# A helical minibinder against H0018 of bacteriophage VT1-Sakai

The binder covers a largely nonpolar patch of strands and adjoining loops on H0018, a protein of bacteriophage VT1-Sakai. Alanine, valine, isoleucine and proline make up much of this surface, which also takes in a lysine and the target's N-terminus.

Target sequence: MPTINQVQLVAPIAMTGSDAQYYVAPALTAAKIGRAVFTNTDTSAHTLTMNITTNGTSAAANRLISARTLAPGESYVSPELAGQVIPAGSDLRGLSATSVTIAVSGITIV

Starting binder, 81 residues: SSSSSSLNLDVDDEGQTRQEWMRILKQFMDEIEEHADTMSEEMGEEVAEALQKYLDALARNDAEDLQRFARELIALFEELQ

Predicted starting complex, target first:
Amino acid sequence: MPTINQVQLVAPIAMTGSDAQYYVAPALTAAKIGRAVFTNTDTSAHTLTMNITTNGTSAAANRLISARTLAPGESYVSPELAGQVIPAGSDLRGLSATSVTIAVSGITIV
Amino acid sequence: SSSSSSLNLDVDDEGQTRQEWMRILKQFMDEIEEHADTMSEEMGEEVAEALQKYLDALARNDAEDLQRFARELIALFEELQ
Repeated sequence: MPTINQVQLVAPIAMTGSDAQYYVAPALTAAKIGRAVFTNTDTSAHTLTMNITTNGTSAAANRLISARTLAPGESYVSPELAGQVIPAGSDLRGLSATSVTIAVSGITIV
Repeated sequence: SSSSSSLNLDVDDEGQTRQEWMRILKQFMDEIEEHADTMSEEMGEEVAEALQKYLDALARNDAEDLQRFARELIALFEELQ
């Protein structure tokens, strides 16, 4: 029986201000994003860029959100990331300000 | 495949991209979620094993194994109809 788990793929955490890895699917595991939420906690706007990569490199070819403006105080539920699959060896990478919180929930199948 | 569950596996060699194999994986994951409550223990073990082989082939970017294990998964899901 495949094991299906409902999980926080990324527990809520502040982003780093530079491109960073937020999730890597473990060996023999595939993850599917259910909901990804980005909250700009600052009084200034910030941009959000998100990639799902197979080689650990963020590039235009694997970009799902490109410099999207998050208004001050905005909580953005990403339609671009919902339903995306992250198989073993692939990762979720993102770039935004340290005042932006990322939270990603979904499932894993082992 | 059936009329309600469309698993479309088309190209298999040099022309298939990793993006296409990942799209196919999403379909397999959706099928597993759909049938998880009705799948027999024996069928579930076969599906899990074939999925693990597919994931391993994907990590190795092995198109021949990807095609083989995708076909195994499709056959298993057809038995679930």

Binder helix 1 lays M22, L25, M29 and I32 across the patch, while its D30 and E33 form salt bridges with target K32. Helix 2 contributes A48, L51, L55 and L58, and the loop between the two helices meets target M1.

All structures and effects on binding described here come from computed models of the complex, and none is measured. Each mutant is made from the best design so far, called the reference, and compared with it. Substitutions are always in the binder.

## Around the target's N-terminus

In what direction, if any, would M39→A move predicted binding?

Result: Sharply downward. In the reference, binder M39 reaches from the loop to rest against target M1. With alanine, the model finds no reliable placement for the binder. A lone methyl group probably cannot span the gap that the long, flexible methionine fills.

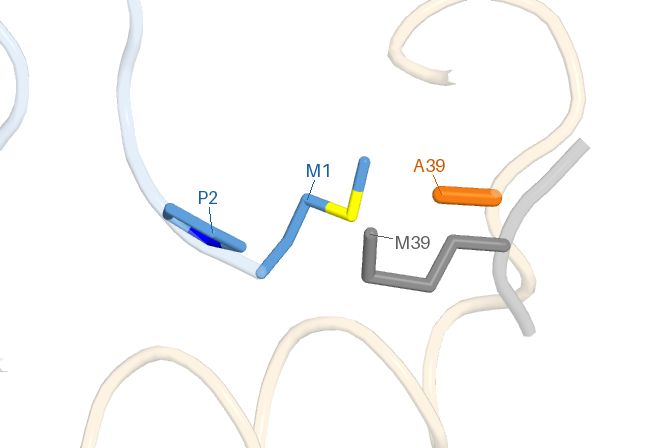
M39→A near target M1 and P2, with the mutant laid onto the earlier design's pose, the old side chain gray, the new one orange and target residues blue. In every panel, a dashed line is a polar contact in that particular model; the text goes by what most predictions agree on, which may be fewer bonds.

Does E45→D favour binding in the model, or disfavour it?

Result: It favours it, and D45 joins the reference. On binder helix 2, E45 only grazes target M1, whereas aspartate makes a hydrogen bond to that residue's backbone. The charge is unchanged, so the gain likely comes from geometry: a side chain shorter by one methylene seems to set the carboxylate where it can accept the bond.

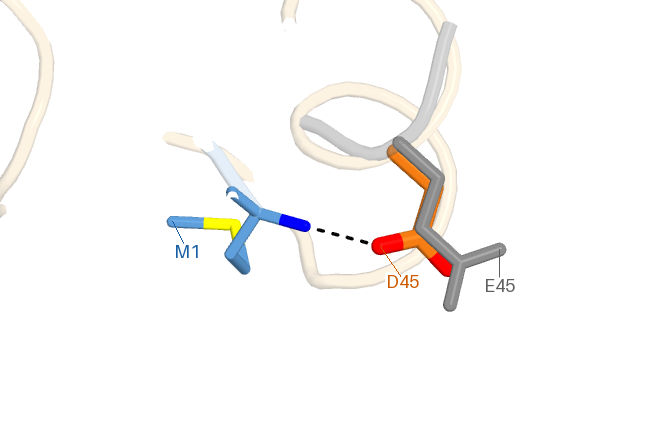
E45→D beside target M1.

Assume A48→P is introduced. Is binding predicted to drop?

Result: Yes, steeply. Binder A48 sits in helix 2 against target P2, and the proline mutant has no dependable bound arrangement. Proline lacks the amide hydrogen that helical hydrogen bonding needs, so it may distort the helix just where it meets the target.

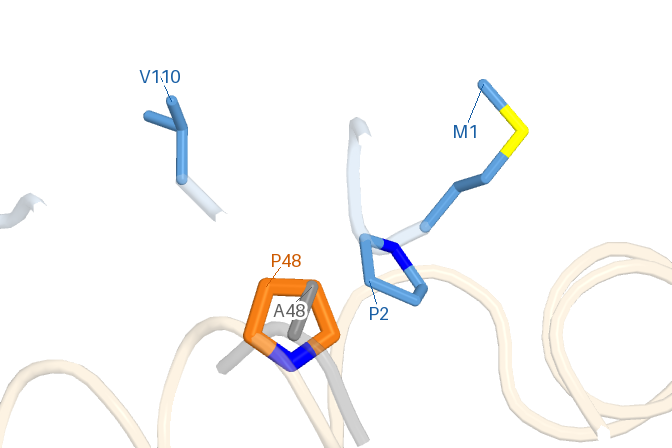
A48→P with target M1, P2 and V110.

## Across the strands

Which way, if at all, would L25→V shift computed binding?

Result: Far downward. From helix 1, binder L25 nestles among target A30, V85 and P87; with valine, the docking becomes uncertain. Valine is still nonpolar, but it is shorter and branches next to the backbone, so it probably reaches this patch poorly and suits the helix less well.

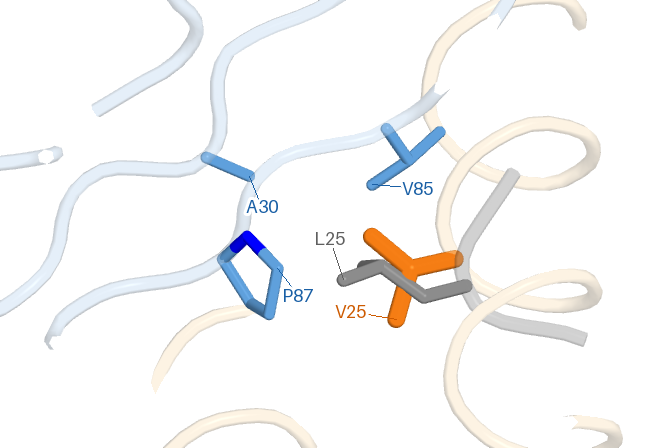
L25→V laid onto the earlier design's pose, with target A30, V85 and P87.

Is L51→S expected to favour binding or disfavour it?

Result: To disfavour it strongly. Binder L51, in helix 2, leans on target I109, and the serine mutant cannot be placed with confidence. A small hydroxyl side chain is a poor partner for isoleucine, and losing leucine's bulk might also loosen the packing between the binder's own helices.

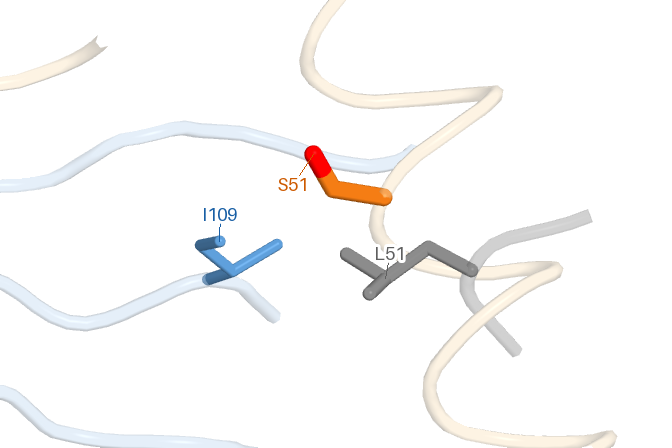
L51→S beside target I109.

Suppose L25→H is made. Is binding predicted to fall?

Result: Yes, by a wide margin. Leucine's fit against target A30, V85 and P87 gives way to a complex the model cannot settle. Histidine has bulk, but it is flat and polar. Taken with the valine mutant, this suggests that binder position 25 needs both leucine's reach and its nonpolar character.

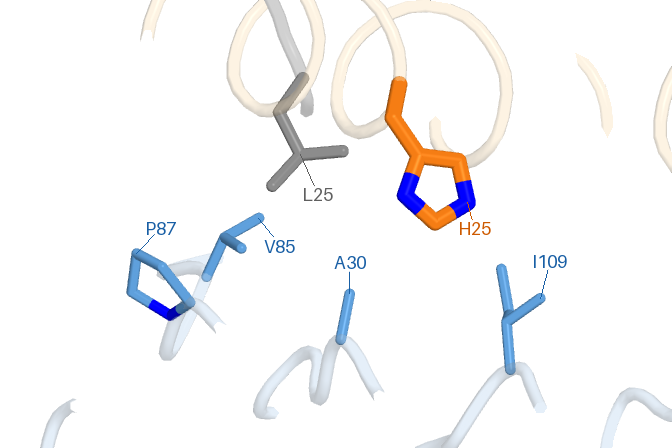
L25→H among target A30, V85, P87 and I109.

In what direction, if any, would Q52→I move modelled binding?

Result: Steeply downward. Binder Q52, on helix 2, only brushes target L28 and V110, yet isoleucine leaves no trustworthy docking. Such faint contacts do not explain so large a loss. Having nonpolar neighbours on the target is evidently no guarantee that a nonpolar replacement will help.

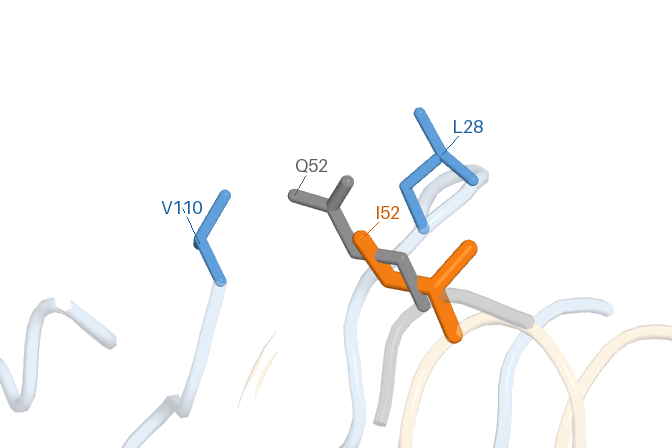
Q52→I near target L28 and V110.

Does the prediction have M29→F favouring binding or disfavouring it?

Result: Disfavouring it heavily. Binder M29 lies at the heart of the helix 1 face, touching target A30, A31, K32, V85 and I109. With phenylalanine, the binder's position is in doubt. Methionine can bend to follow an uneven surface, and a rigid ring probably cannot fit the same space.

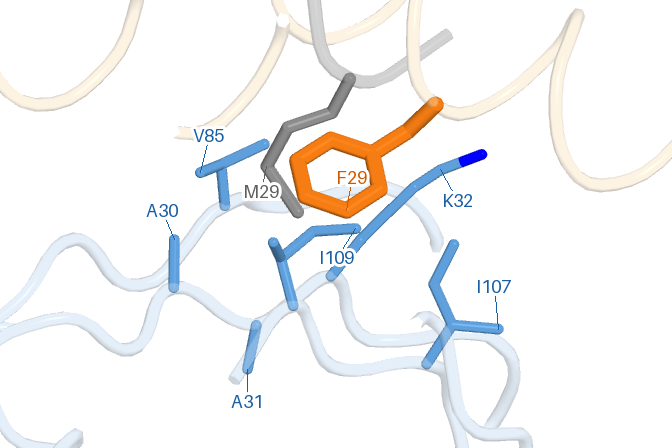
M29→F among target A30, A31, K32, V85, I107 and I109.

## Helix 2 and its surroundings

Assume A48→K is introduced. Is binding predicted to drop?

Result: No, it is predicted to rise, and the reference now carries K48 along with D45. Alanine contacts target P2, while lysine lies against both target M1 and P2, plausibly using the hydrocarbon part of its side chain. The gain comes even though binder L51 slips from its packing against target I109. Position 48 thus has room for a larger residue, which supports a backbone explanation for the proline result.

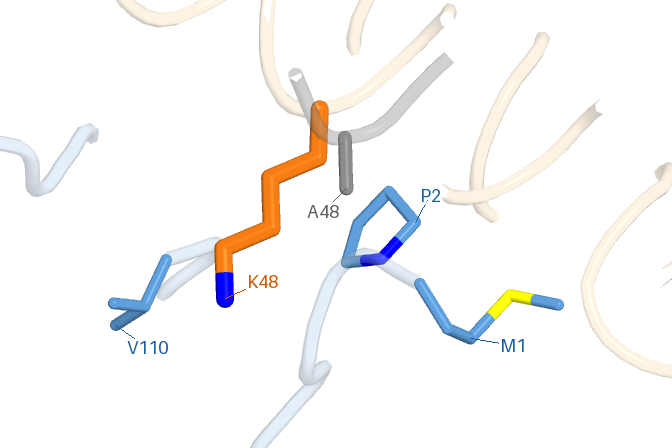
A48→K with target M1, P2 and V110.

Which way, if any, would E41→T move predicted binding?

Result: A long way down. Binder E41, at the start of helix 2, has only glancing contact with target M1, and the threonine mutant yields no convincing complex. That contact hardly accounts for the loss. One possibility is that glutamate, often favourable in a helix's first turn, steadies this corner of the binder.

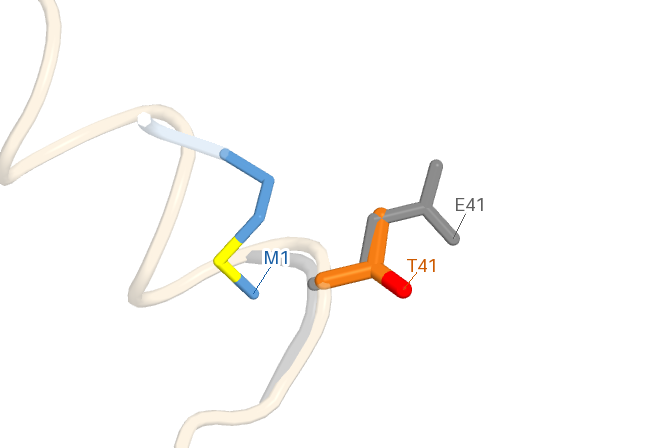
E41→T laid onto the earlier design's pose, near target M1.

Does L55→W favour computed binding or disfavour it?

Result: It disfavours it greatly. In the reference, binder L55 on helix 2 fits against target L28, T29, A30 and P87. Tryptophan leaves the binding mode unresolved. Its broad double ring is probably too large for a site that leucine already fills.

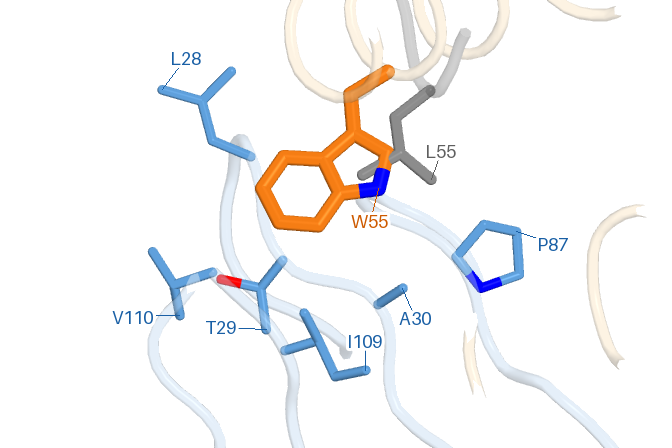
L55→W laid onto the earlier design's pose, with target L28, T29, A30, P87, I109 and V110.

Suppose K26→G is made. Is binding predicted to weaken?

Result: No, it is predicted to stay about level, and the reference keeps K26. This binder lysine, on neighbouring helix 1, lies along target K32, G83 and V85, while glycine merely skims target K32 and V85. The lysine's packing apparently contributes little, a reminder that a visible contact can be dispensable.

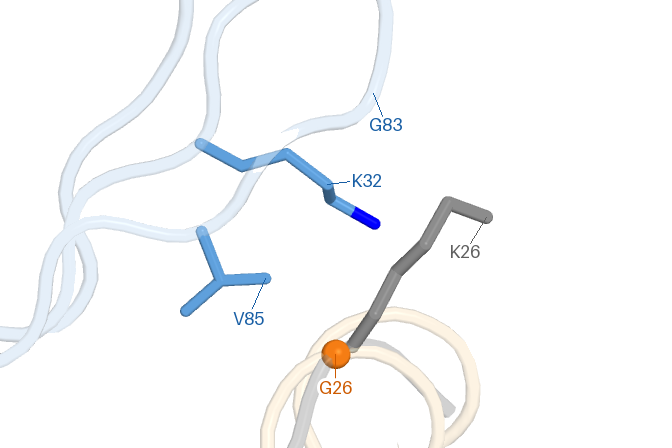
K26→G with target K32, G83 and V85.

In what direction, if any, would S40→T move expected binding?

Result: In no clear direction, so S40 stays. Serine and threonine at this binder loop position both make only slight contact with target M1. Threonine keeps the hydroxyl, and its extra methyl seems to find nothing useful to touch.

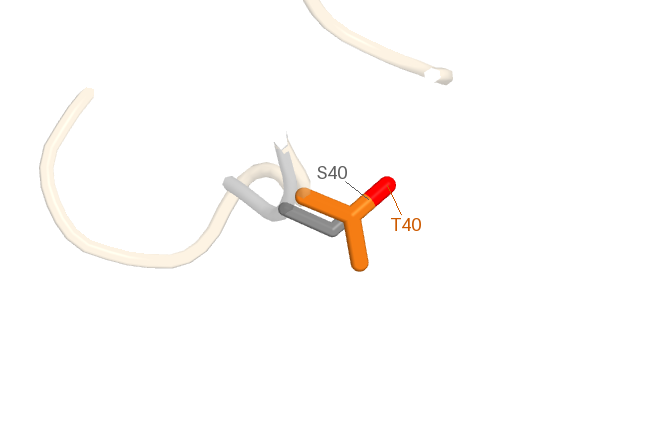
S40→T, with no target residue close enough to be drawn.

Does Q52→F favour binding in the model, or disfavour it?

Result: It disfavours it. In the current reference, binder Q52 rests on target L28. Phenylalanine keeps that contact and adds target V110, so the contacts alone do not explain the decline. Since isoleucine also fares badly, the position may prefer a flexible, polar side chain that can stay partly in water.

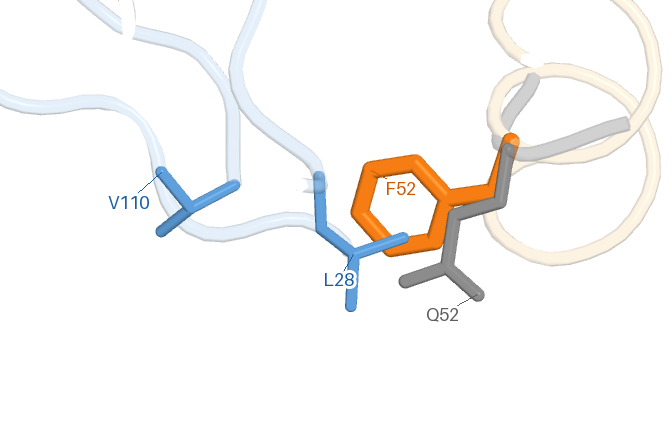
Q52→F near target L28 and V110.

Assume G44→K is introduced. Is binding predicted to drop?

Result: Yes, severely. Binder G44, in helix 2, is just within reach of target M1 and P2, and the lysine mutant has no well-defined place on the target. Having no side chain here may be what lets the target's N-terminus approach the helix so closely.

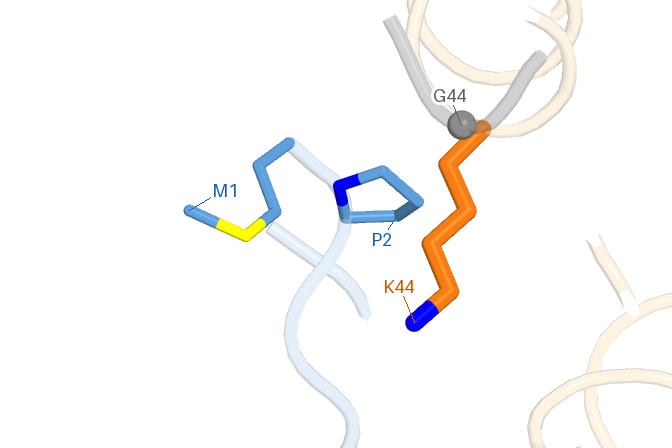
G44→K beside target M1 and P2.

## The end of helix 1 and the adjoining face of helix 2

In what direction, if any, would A36→H and L51→F together move predicted binding?

Result: Upward, and both enter the reference. Binder A36 scarcely reaches target M1 and I4, whereas histidine presses against both and hydrogen-bonds to the backbone of target P2. Binder L51 has only a marginal contact with target I109 in the K48 design, and phenylalanine restores packing there. Each larger side chain plausibly fills a gap, with histidine adding a polar anchor, but neither is tried alone, so the credit cannot be divided.

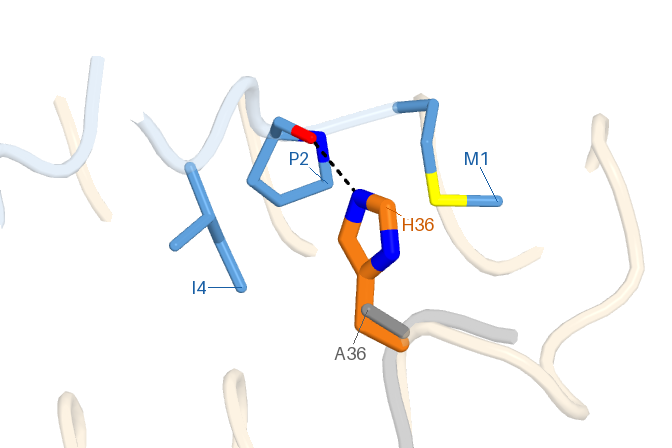
A36→H with target M1, P2 and I4.

## Around the contact face

Is S3→D expected to favour binding or disfavour it?

Result: Neither, it seems, and S3 is retained. In the binder's N-terminal loop, neither serine nor aspartate keeps a lasting contact with the target, so the added negative charge presumably has no partner there.

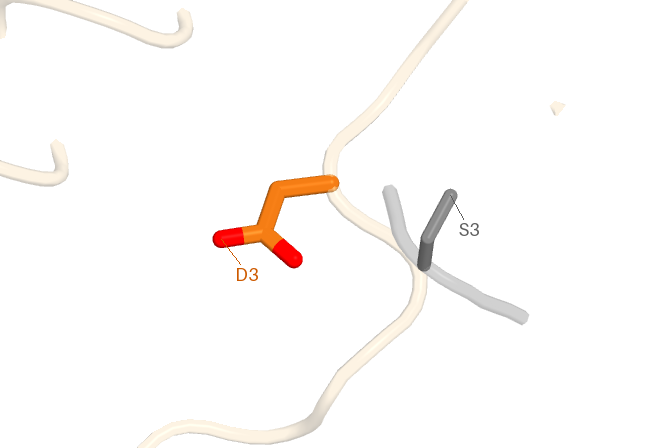
S3→D, with the old binder laid onto the new pose and no target residue near enough to draw.

Suppose H35→F is made. Is binding predicted to fall?

Result: No, it is predicted to hold roughly steady, and the reference is unchanged. Although it adjoins H36 in binder helix 1, position 35 makes no consistent target contact with either ring. Successive helical residues point about 100 degrees apart, which probably turns this one away from the interface.

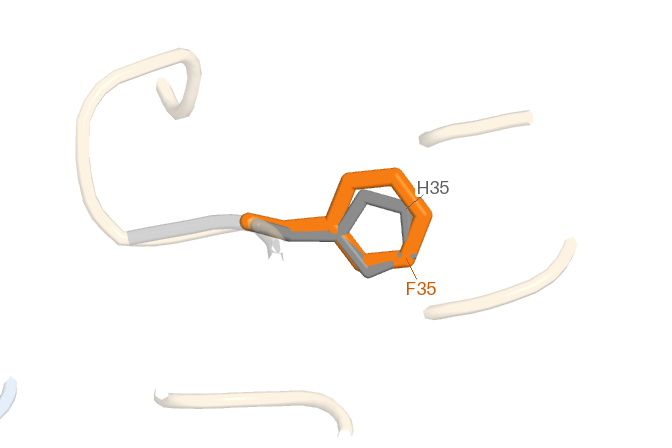
H35→F, with no target residue within drawing range.

Which way, if at all, would Q67→R shift computed binding?

Result: It stays about where it is, and Q67 remains. On binder helix 3, neither glutamine nor arginine engages the target persistently. The longer, positively charged side chain likely just extends into solvent.

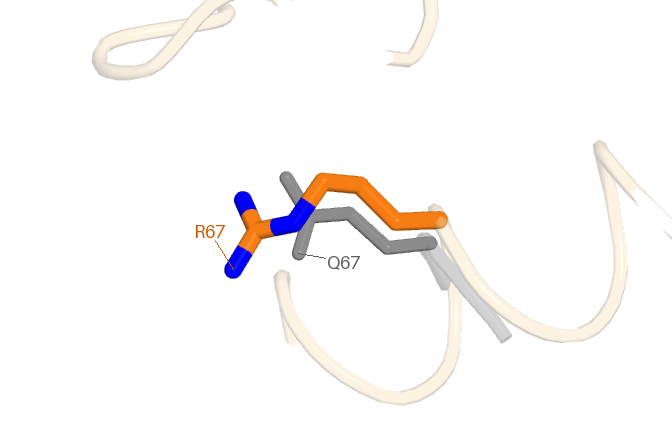
Q67→R, with no target residue close enough to show.

## The whole interface

The best design overall carries A36→H, E45→D, A48→K and L51→F. Its predicted binding is far better than that of the starting design, and its interface is modelled with confidence.

Final binder: SSSSSSLNLDVDDEGQTRQEWMRILKQFMDEIEEHHDTMSEEMGDEVKEAFQKYLDALARNDAEDLQRFARELIALFEELQ

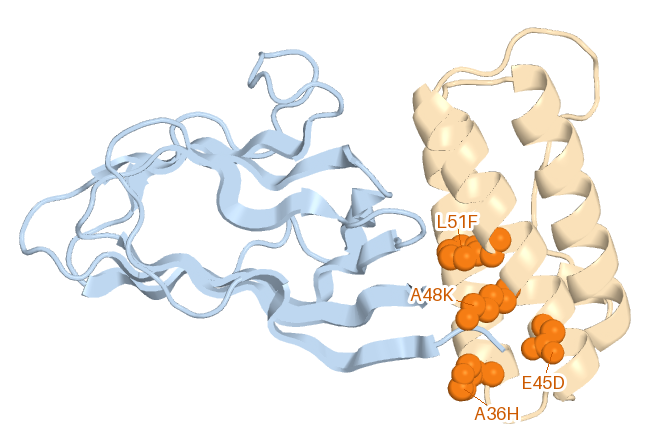
The final complex, with the target pale blue, the binder pale orange and the side chains that differ from the start as orange spheres.

Over the target's strands, the predictions favour nonpolar side chains of closely matched shape: binder L25 against target V85, a flexible M29 between target A30 and I109, and L55 against target L28, T29 and A30. Binder position 51 appears to need nonpolar bulk facing target I109. The best design also retains the salt bridges from binder D30 and E33 to target K32, and the packing of binder R18, M22, I32 and L58, though no mutant tests them.

Around the target's N-terminus, the predictions favour side chains that reach it and hydrogen-bond to its backbone. On the binder, that means a long M39, a short acidic D45 and an extended K48, along with H36, whose benefit is seen only in company with F51.

The models argue against shrinking binder M39, putting valine or histidine at 25 or serine at 51, placing large rings at 29 or 55, and introducing proline at 48. They also favour keeping binder E41, G44 and a polar Q52, whose light contacts understate how poorly they tolerate the replacements tried.